# Changing a nanobody against a putative pterin-4-alpha-carbinolamine dehydratase

The target is a putative pterin-4-alpha-carbinolamine dehydratase from the Patescibacteria group.

Target sequence: MKIHLTDKKCVACEGGIPPLTPDEIAVFQPQVSEWIVSKDGLSISRELTFKDFKEAVSFLNEVANVAEEEGHHPDINLHAFRKVSITLSTHAISGLSENDFIVAAKIDQLV

Starting nanobody, numbered sequentially along its chain: QVQLQESGGGLVQAGGSLRLSCAASGNTDSIYLMGWYRQAPGKEREFVAAISSDGNTGYADSVKGRFTISRDNAKNTVYLQMNSLKPEDTAVYYCASTVRLYWGQGTQVTVSS

The two are predicted to dock like this:
């Protein structure tokens, strides 16, 4: 059965699951191509610009719903009244997990 | 839990071809990314290739253009077509999920000169 990232549910990173390697990250990234992998490979981020403050805040509320449903929360920055920066990482493993890409893909569906 | 079973290894002359298979069983609906790794005697296990459920692929530089990874989602099976084999490809080949929680037992590939 073909499984899309948006079909998956985040799973808690307990028990010391190792972070994704650069080779593995490269296979995930095409599904979230608008997201930029940090230089150190430990996070992914996306920048978005909205029409106005209300649209930016409305989008962030939708992101909050996704994050609460998955139990995996991004760092969010709203600045210049309509610009949003979203950063995903998995602090428990000090790097990237499948969860980061799952949430990124679900956030992309809101755009 | 997921169980992975490799097959298709063997002895082949340099320049030859082999096709490895990895059959997944158990809770396979949770597997997005599957991959192949290899370990030669005295060396660390290294990445060979990976494929996502969406069909995105990645390859180690040493195998690009010679190896092709493919996936049959209906059979929960991943394949590694290995062409133009070199003695340097001699290793035990392991199938793994991409979070490396599940590994097969490995299949030996030996490439003679």
């Amino acid at each position: 059965m073909k499984i899309h990232l948006t079909d998956k549910k985040c799973v808690a990173c307990e028990g010391g699951i190792p972070p994704l390697t650069p080779d593995e990250i490269a296979v995930f990234q095409p599904q979230v191509s608008e997201w930029i992998v940090s230089k150190d490979g430990l996070s992914i981020s996306r920048e978005l610009t909205f029409k106005d403050f209300k649209e930016a805040v409305s989008f962030l509320n939708e992101v909050a719903n996704v994050a609460e449903e998955e139990g995996h929360h991004p760092d969010i920055n709203l600045h210049a009244f309509r610009k949003v920066s979203i950063t995903l990482s998995t602090h428990a493993i000090s790097g990237l997990s499948e969860n980061d890409f799952i949430v990124a893909a679900k956030i992309d569906q809101l755009v | 839990q997921v169980q992975l079973q490799e097959s298709g290894g063997g002895l082949v002359q340099a320049g030859g071809s082999l096709r490895l298979s990895c059959a997944a069983s158990g809770n396979t609906d949770s597997i997005y990314l599957m991959g192949w790794y290899r370990q030669a005697p005295g060396k660390e296990r290294e990445f060979v290739a990976a494929i996502s459920s969406d069909g995105n692929t990645g390859y180690a530089d040493s195998v690009k253009g010679r190896f092709t990874i493919s996936r049959d989602n209906a059979k929960n099976t991943v394949y590694l077509q290995m062409n133009s084999l070199k003695p340097e490809d001699t290793a035990v080949y392991y199938c793994a999920s991409t979070v490396r929680l599940y590994w097969g037992q490995g299949t030996q590939v030996t490439v003679s000169s």

All structures and outcomes described here are computed predictions, and none has been measured in an experiment.

## Tyrosine 32 to phenylalanine

Changing the binder's tyrosine 32 to phenylalanine, in CDR1, is predicted to destabilize the complex severely. Tyr32 rests against target His4, Leu5, Lys8 and Phe28, whereas the variant cannot be placed reliably. Only the hydroxyl is removed, which suggests that this polar tip matters, although it makes no steady hydrogen bond to the target in the starting design.

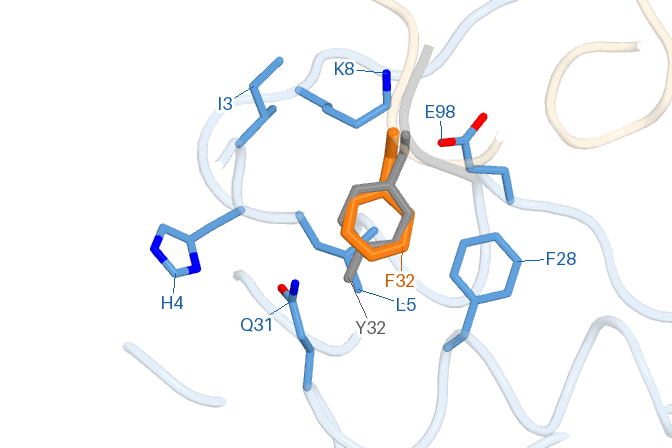
Tyrosine 32 (gray, old) to phenylalanine (orange, new), with target residues in blue, including His4, Leu5, Lys8 and Phe28. Only one of the repeated predictions is pictured each time, with dashes for its possible hydrogen bonds; a bond that most other predictions lack is treated as absent in the text.

## Tyrosine 32 to asparagine

With tyrosine 32 changed to asparagine, predicted affinity is lower than at the start. Asn32 still reaches target Lys8 and Phe28 but gives up His4 and Leu5, and nearby hydrogen bonds rearrange. A short polar group apparently cannot substitute for a ring carrying a hydroxyl.

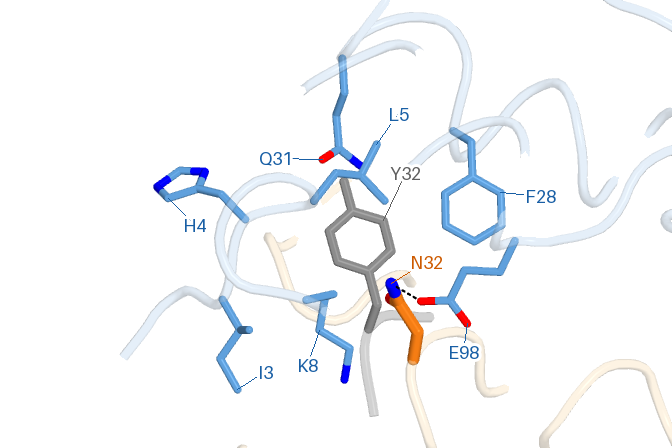
Tyrosine 32 to asparagine, near target His4, Leu5, Lys8 and Phe28.

## Arginine 100 to serine

Arginine 100 to serine, in CDR3, is computed to be unfavorable. Arg100 lies against target Pro18, hydrogen bonds to the Pro19 backbone and forms a salt bridge with Glu24. Serine retains none of these interactions, presumably because it lacks both the reach and the positive charge.

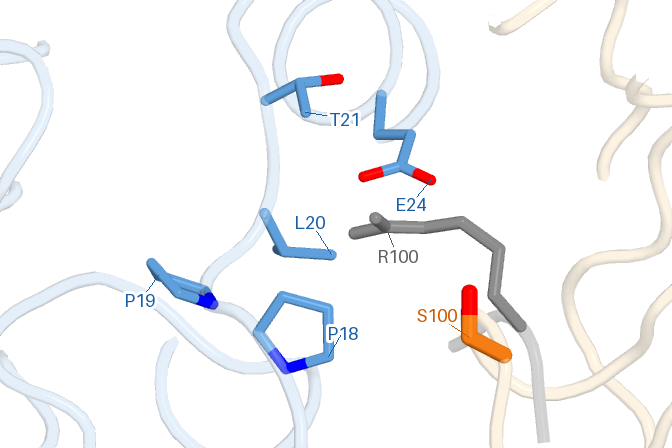
Arginine 100 to serine, with target Pro18, Pro19 and Glu24.

## Serine 53 to arginine

Predicted binding is greatly reduced by changing serine 53 to arginine in CDR2. Ser53 fits against target Ile3 and hydrogen bonds to its backbone, but no dependable arrangement emerges with arginine. So close an approach to the target's main chain probably leaves little room for a long side chain.

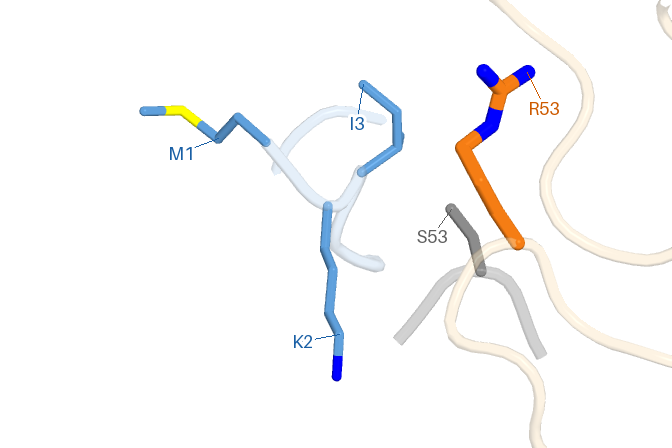
Serine 53 to arginine, beside target Met1, Lys2 and Ile3.

## Asparagine 56 to phenylalanine

The design changing asparagine 56 to phenylalanine, in CDR2, is inferior by the score. Asn56 touches target Pro30 and hydrogen bonds to Gln31. The ring contacts both but cannot form that bond, and although binder Asp54 now bonds to Gln31, the exchange seems a poor one.

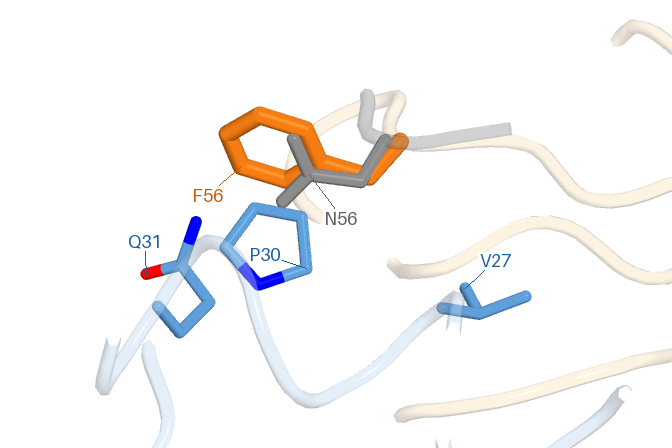
Asparagine 56 to phenylalanine, with target Val27, Pro30 and Gln31.

## Tyrosine 32 to histidine and leucine 101 to valine

Together, tyrosine 32 to histidine and leucine 101 to valine are computed to be highly unfavorable. Originally, Tyr32 spans target His4, Leu5, Lys8 and Phe28, while Leu101 in CDR3 meets target Ile17. Both replacements are smaller, but the resulting complex is too uncertain to interpret, and their effects cannot be separated.

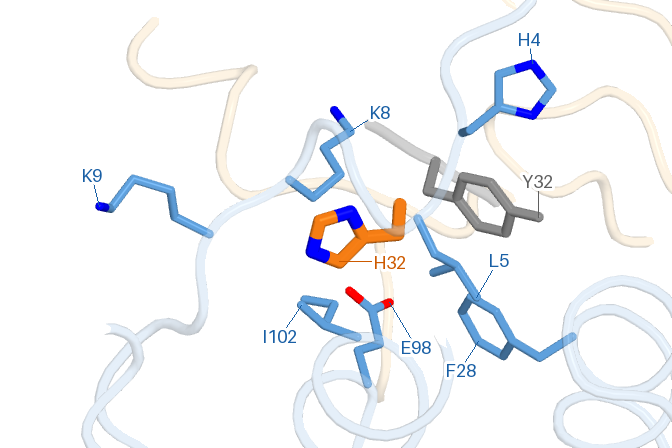
Tyrosine 32 to histidine, near target His4, Leu5, Lys8 and Phe28.

## Tyrosine 32 to glutamine and threonine 57 to tryptophan

Predicted affinity is much lower when tyrosine 32 to glutamine accompanies threonine 57 to tryptophan. The pair removes the Tyr32 ring and adds bulk at a CDR2 position that only grazes target Val27. No trustworthy binding geometry results, and either change could be responsible.

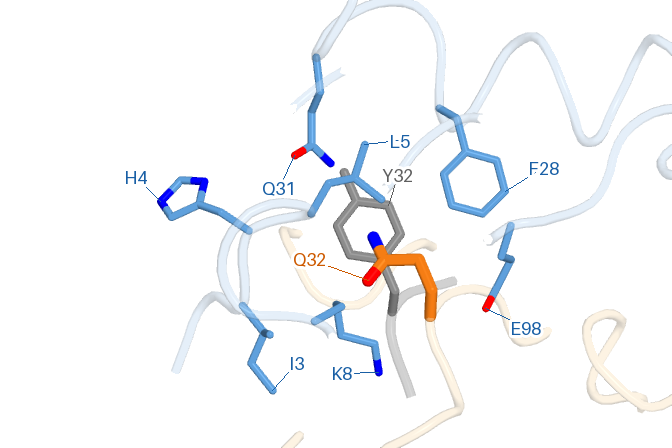
Tyrosine 32 to glutamine, with target His4, Leu5, Lys8 and Phe28.

## Isoleucine 31 to threonine and isoleucine 51 to alanine

Isoleucine 31 to threonine in CDR1, with isoleucine 51 to alanine in CDR2, is predicted to destabilize the complex. Ile31 brushes target Ile3 and Lys8, and Ile51 brushes target Val27, while neither replacement holds a contact. The isoleucines may also support the binder's own loops, though neither is tested alone here.

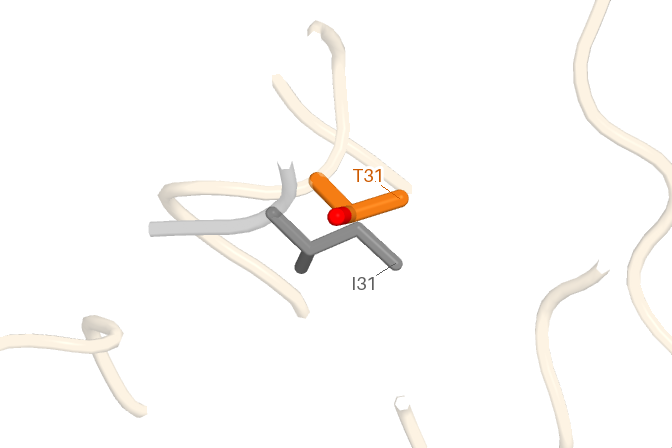
Isoleucine 31 to threonine, with no target residue close enough to draw.

## Leucine 33 to arginine

Leucine 33 to arginine, in CDR1, sharply reduces predicted binding. Leu33 nestles against target Glu24, Val27 and Phe28, and the variant has no well-defined placement. Despite the nearby acid, this largely nonpolar helical surface seems ill suited to a long, charged side chain.

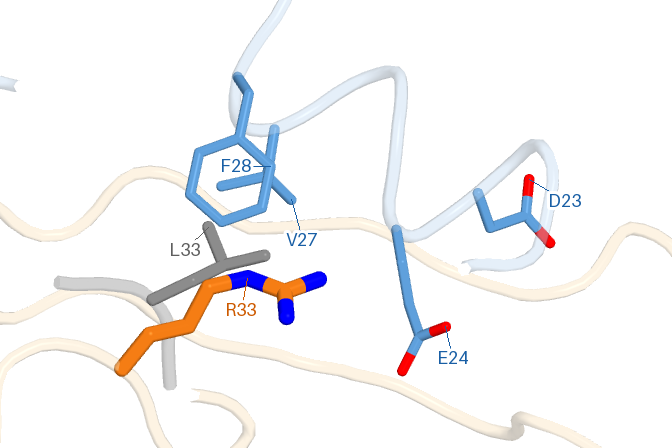
Leucine 33 to arginine, facing target Asp23, Glu24, Val27 and Phe28.

## Threonine 28 to histidine

Predicted binding is essentially unchanged by threonine 28 to histidine in CDR1. Binder Thr28 only skims target Ile3, and histidine makes no lasting contact, as might be expected at the edge of an interface. The starting nanobody remains the best design so far.

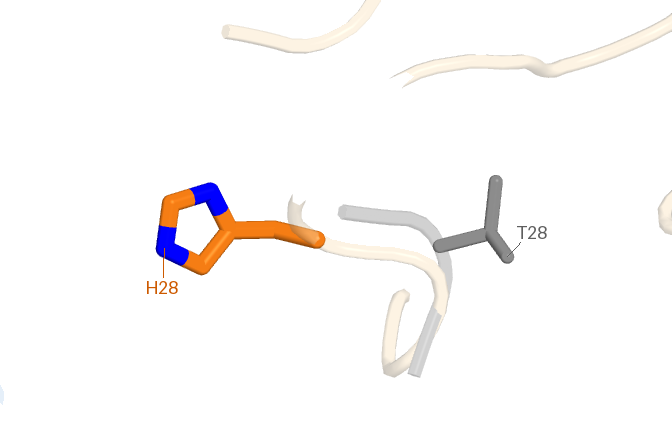
Threonine 28 to histidine, with the old binder overlaid on the new pose and no target residue near enough to draw.

## Alanine 50 to tryptophan

Alanine 50 to tryptophan, in CDR2, gives a design far inferior by the score. Ala50 lightly touches target Val27, whereas the tryptophan variant finds no convincing fit. A faint contact need not mean spare room, and the indole probably crowds the target helix or neighboring binder residues.

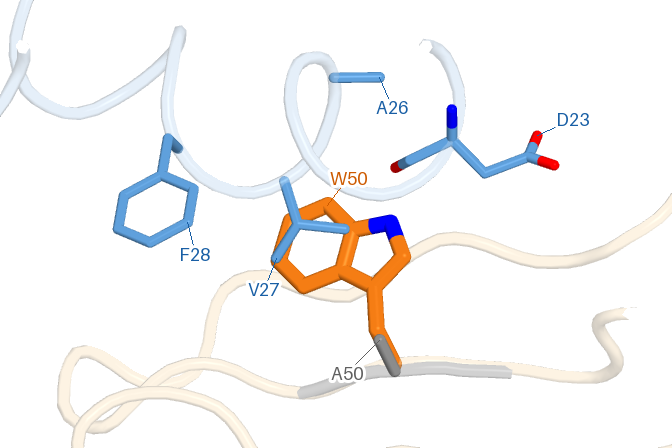
Alanine 50 to tryptophan, overlaid on the earlier pose beside target Asp23, Ala26, Val27 and Phe28.

## Leucine 33 to isoleucine and asparagine 56 to tyrosine

Combining leucine 33 to isoleucine with asparagine 56 to tyrosine lowers predicted affinity. Ile33 keeps target Val27 and Phe28 but loses Glu24. Tyr56, like phenylalanine before it, lies against target Pro30 and Gln31 without asparagine's hydrogen bond. Either loss may contribute.

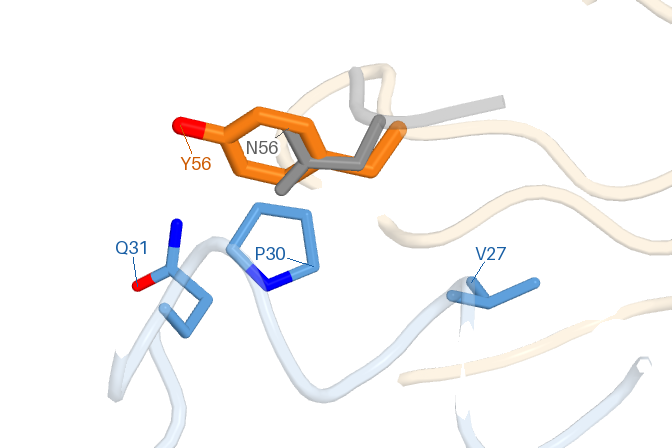
Asparagine 56 to tyrosine, with target Val27, Pro30 and Gln31.

## Serine 30 to leucine

Serine 30 to leucine, in CDR1, is computed to be about neutral and is not kept. Both residues hydrogen bond to target Lys8 through their backbone, which likely explains why the side chain matters little.

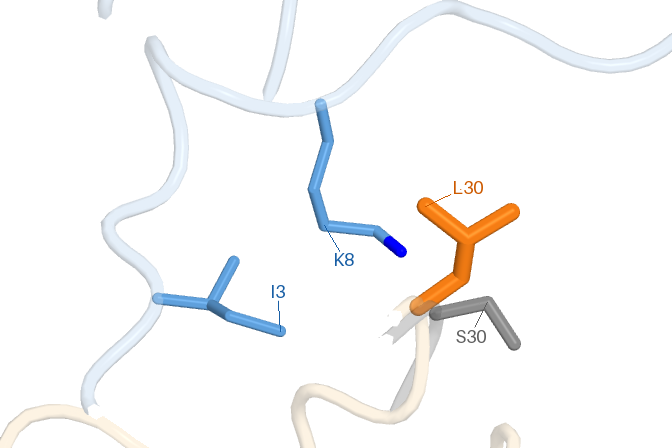
Serine 30 to leucine, near target Ile3 and Lys8.

## Serine 53 to methionine

Changing serine 53 to methionine is predicted to destabilize the complex greatly. The hydroxyl available to bond with the target's Ile3 backbone is gone, and the binder's position becomes uncertain. Since uncharged methionine fares like arginine, size or loss of the hydroxyl is a likelier cause than charge.

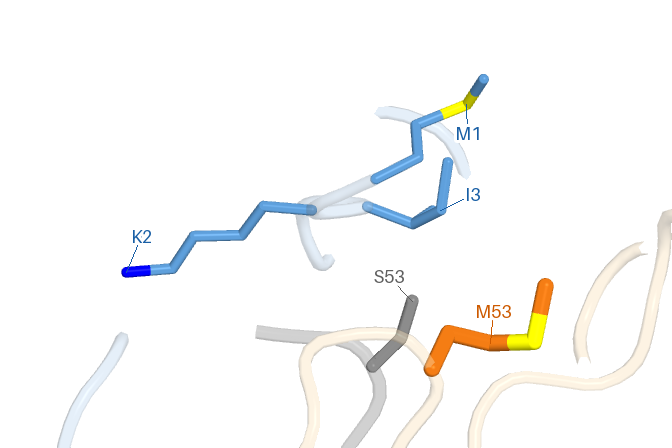
Serine 53 to methionine, beside target Met1, Lys2 and Ile3.

## Isoleucine 31 to arginine

Predicted affinity is far lower after isoleucine 31 is changed to arginine. Ile31 makes only glancing contact with target Ile3 and Lys8, yet the variant yields no reliable complex. Repulsion from target Lys8 and Lys9 or a disturbed CDR1 is possible, but the contacts do not settle the cause.

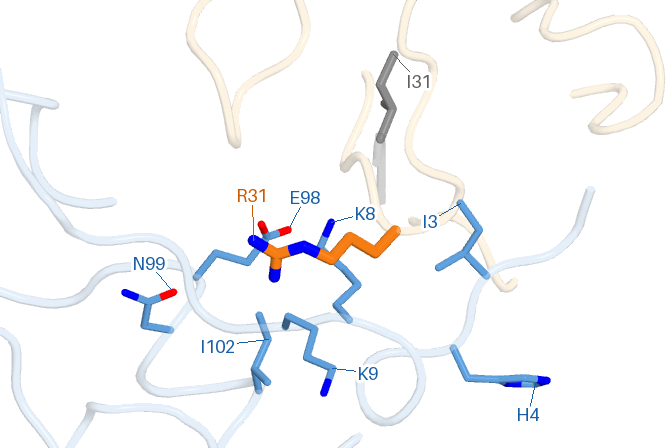
Isoleucine 31 to arginine, overlaid on the earlier pose near target Ile3, Lys8, Lys9 and Glu98.

## Serine 30 to isoleucine and valine 99 to alanine

Serine 30 to isoleucine, with valine 99 to alanine in CDR3, improves predicted binding over the start, giving a new best design so far. Ile30 preserves the backbone hydrogen bond to target Lys8. Val99 has no persistent contact, whereas Ala99 lightly meets target Pro18, Leu20 and Glu24.

Elsewhere, binder Asp29 and Asn73 gain hydrogen bonds to target Lys8 and Met1, respectively, while binder Asn56 loses its bond to target Gln31. The smaller alanine may let CDR3 settle closer, but neither change can be credited alone.

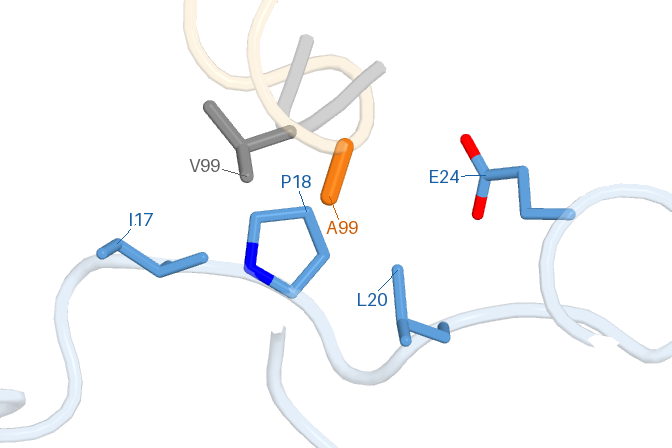
Valine 99 to alanine, with target Ile17, Pro18, Leu20 and Glu24.

## Leucine 101 to tryptophan

Added to the design carrying Ile30 and Ala99, leucine 101 to tryptophan is computed to be unfavorable and is dropped. Leu101 sits against target Ile17, but the binder shifts and Trp101 meets target Gln29 and Ser33 instead. Binder Leu33, Ser53 and Asp54 each lose an interaction, suggesting that the earlier orientation accommodates the large ring poorly.

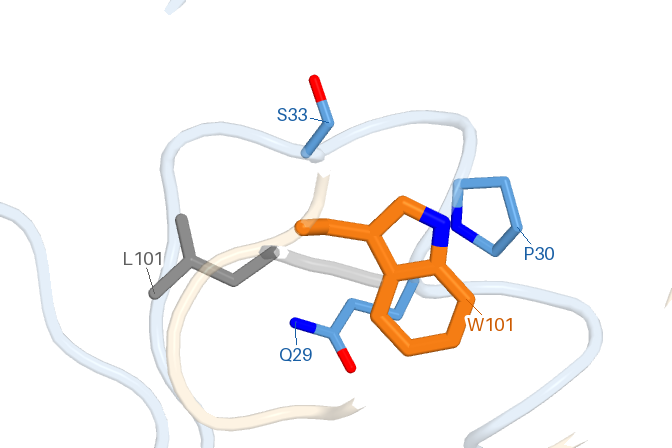
Leucine 101 to tryptophan, with the old binder overlaid on the new pose near target Gln29, Pro30 and Ser33.

## Glycine 58 to asparagine

Glycine 58 to asparagine, in CDR2, is predicted to stabilize the complex relative to the best design so far, and is kept. Gly58 scarcely reaches target Val27, whereas Asn58 hydrogen bonds to the backbone of target Asp23 and rests against Ala26. Binder Leu101 also gains contact with target Pro18. These additions appear to outweigh the interactions that binder Leu33, Ser53 and Asp54 lose with target Phe28, Ile3 and His4, respectively.

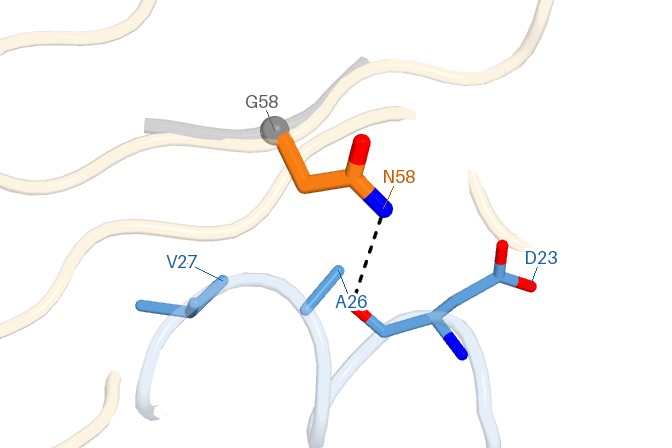
Glycine 58 to asparagine, beside target Asp23, Ala26 and Val27.

## Asparagine 56 to serine

With Ile30, Ala99 and Asn58 in place, asparagine 56 to serine is superior by the score and is retained. In the preceding best design, Asn56 touches target Val27 and Pro30 but no longer bonds to Gln31. Ser56 sits against Gln31 and restores that bond, perhaps because a shorter polar side chain suits the spacing. Binder Tyr32 also gains contact with target His4 and hydrogen bonds to Gln31 and the Leu5 backbone.

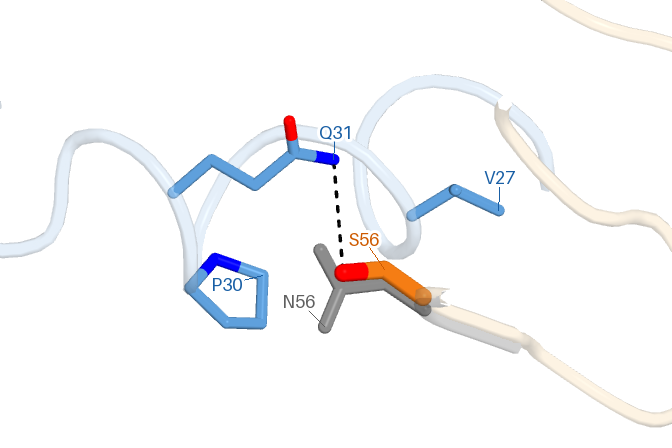
Asparagine 56 to serine, with target Val27, Pro30 and Gln31.

## Serine 30 to isoleucine, asparagine 56 to serine, glycine 58 to asparagine and valine 99 to alanine

The best design overall carries these four changes. Its predicted affinity is much higher than that of the starting nanobody, and its interface is modelled with confidence.

Final sequence: QVQLQESGGGLVQAGGSLRLSCAASGNTDIIYLMGWYRQAPGKEREFVAAISSDGSTNYADSVKGRFTISRDNAKNTVYLQMNSLKPEDTAVYYCASTARLYWGQGTQVTVSS

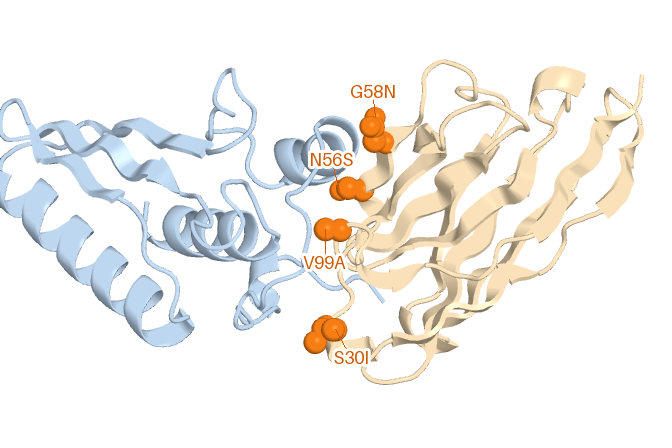
The whole final complex, with the target pale blue, the binder pale orange and the side chains that differ from the start as orange spheres.

The predictions favor a binder with tyrosine at position 32, its ring among target His4, Leu5, Lys8 and Phe28 and its hydroxyl available for hydrogen bonding. They also favor a nonpolar Leu33 against target Val27 and Phe28, a positively charged Arg100 paired with target Glu24, and a moderately sized Leu101 against target Ile17. In the framework, Tyr37 bonds to target Glu24 and Phe47 contacts target Asp23, though neither is varied here.

In CDR2, compact polar side chains are preferred: Ser53 at the backbone of target Ile3, Ser56 at target Gln31 and Asn58 at the backbone of target Asp23. Binder Ile30 and Ala99 are supported only as a pair, and positions 28 and 30 tolerate the substitutions tried.

The predictions argue against replacing binder Tyr32 or Arg100, and against arginine at 31 or 33, long side chains at 53, aromatic rings at 56 and tryptophan at 50 or 101.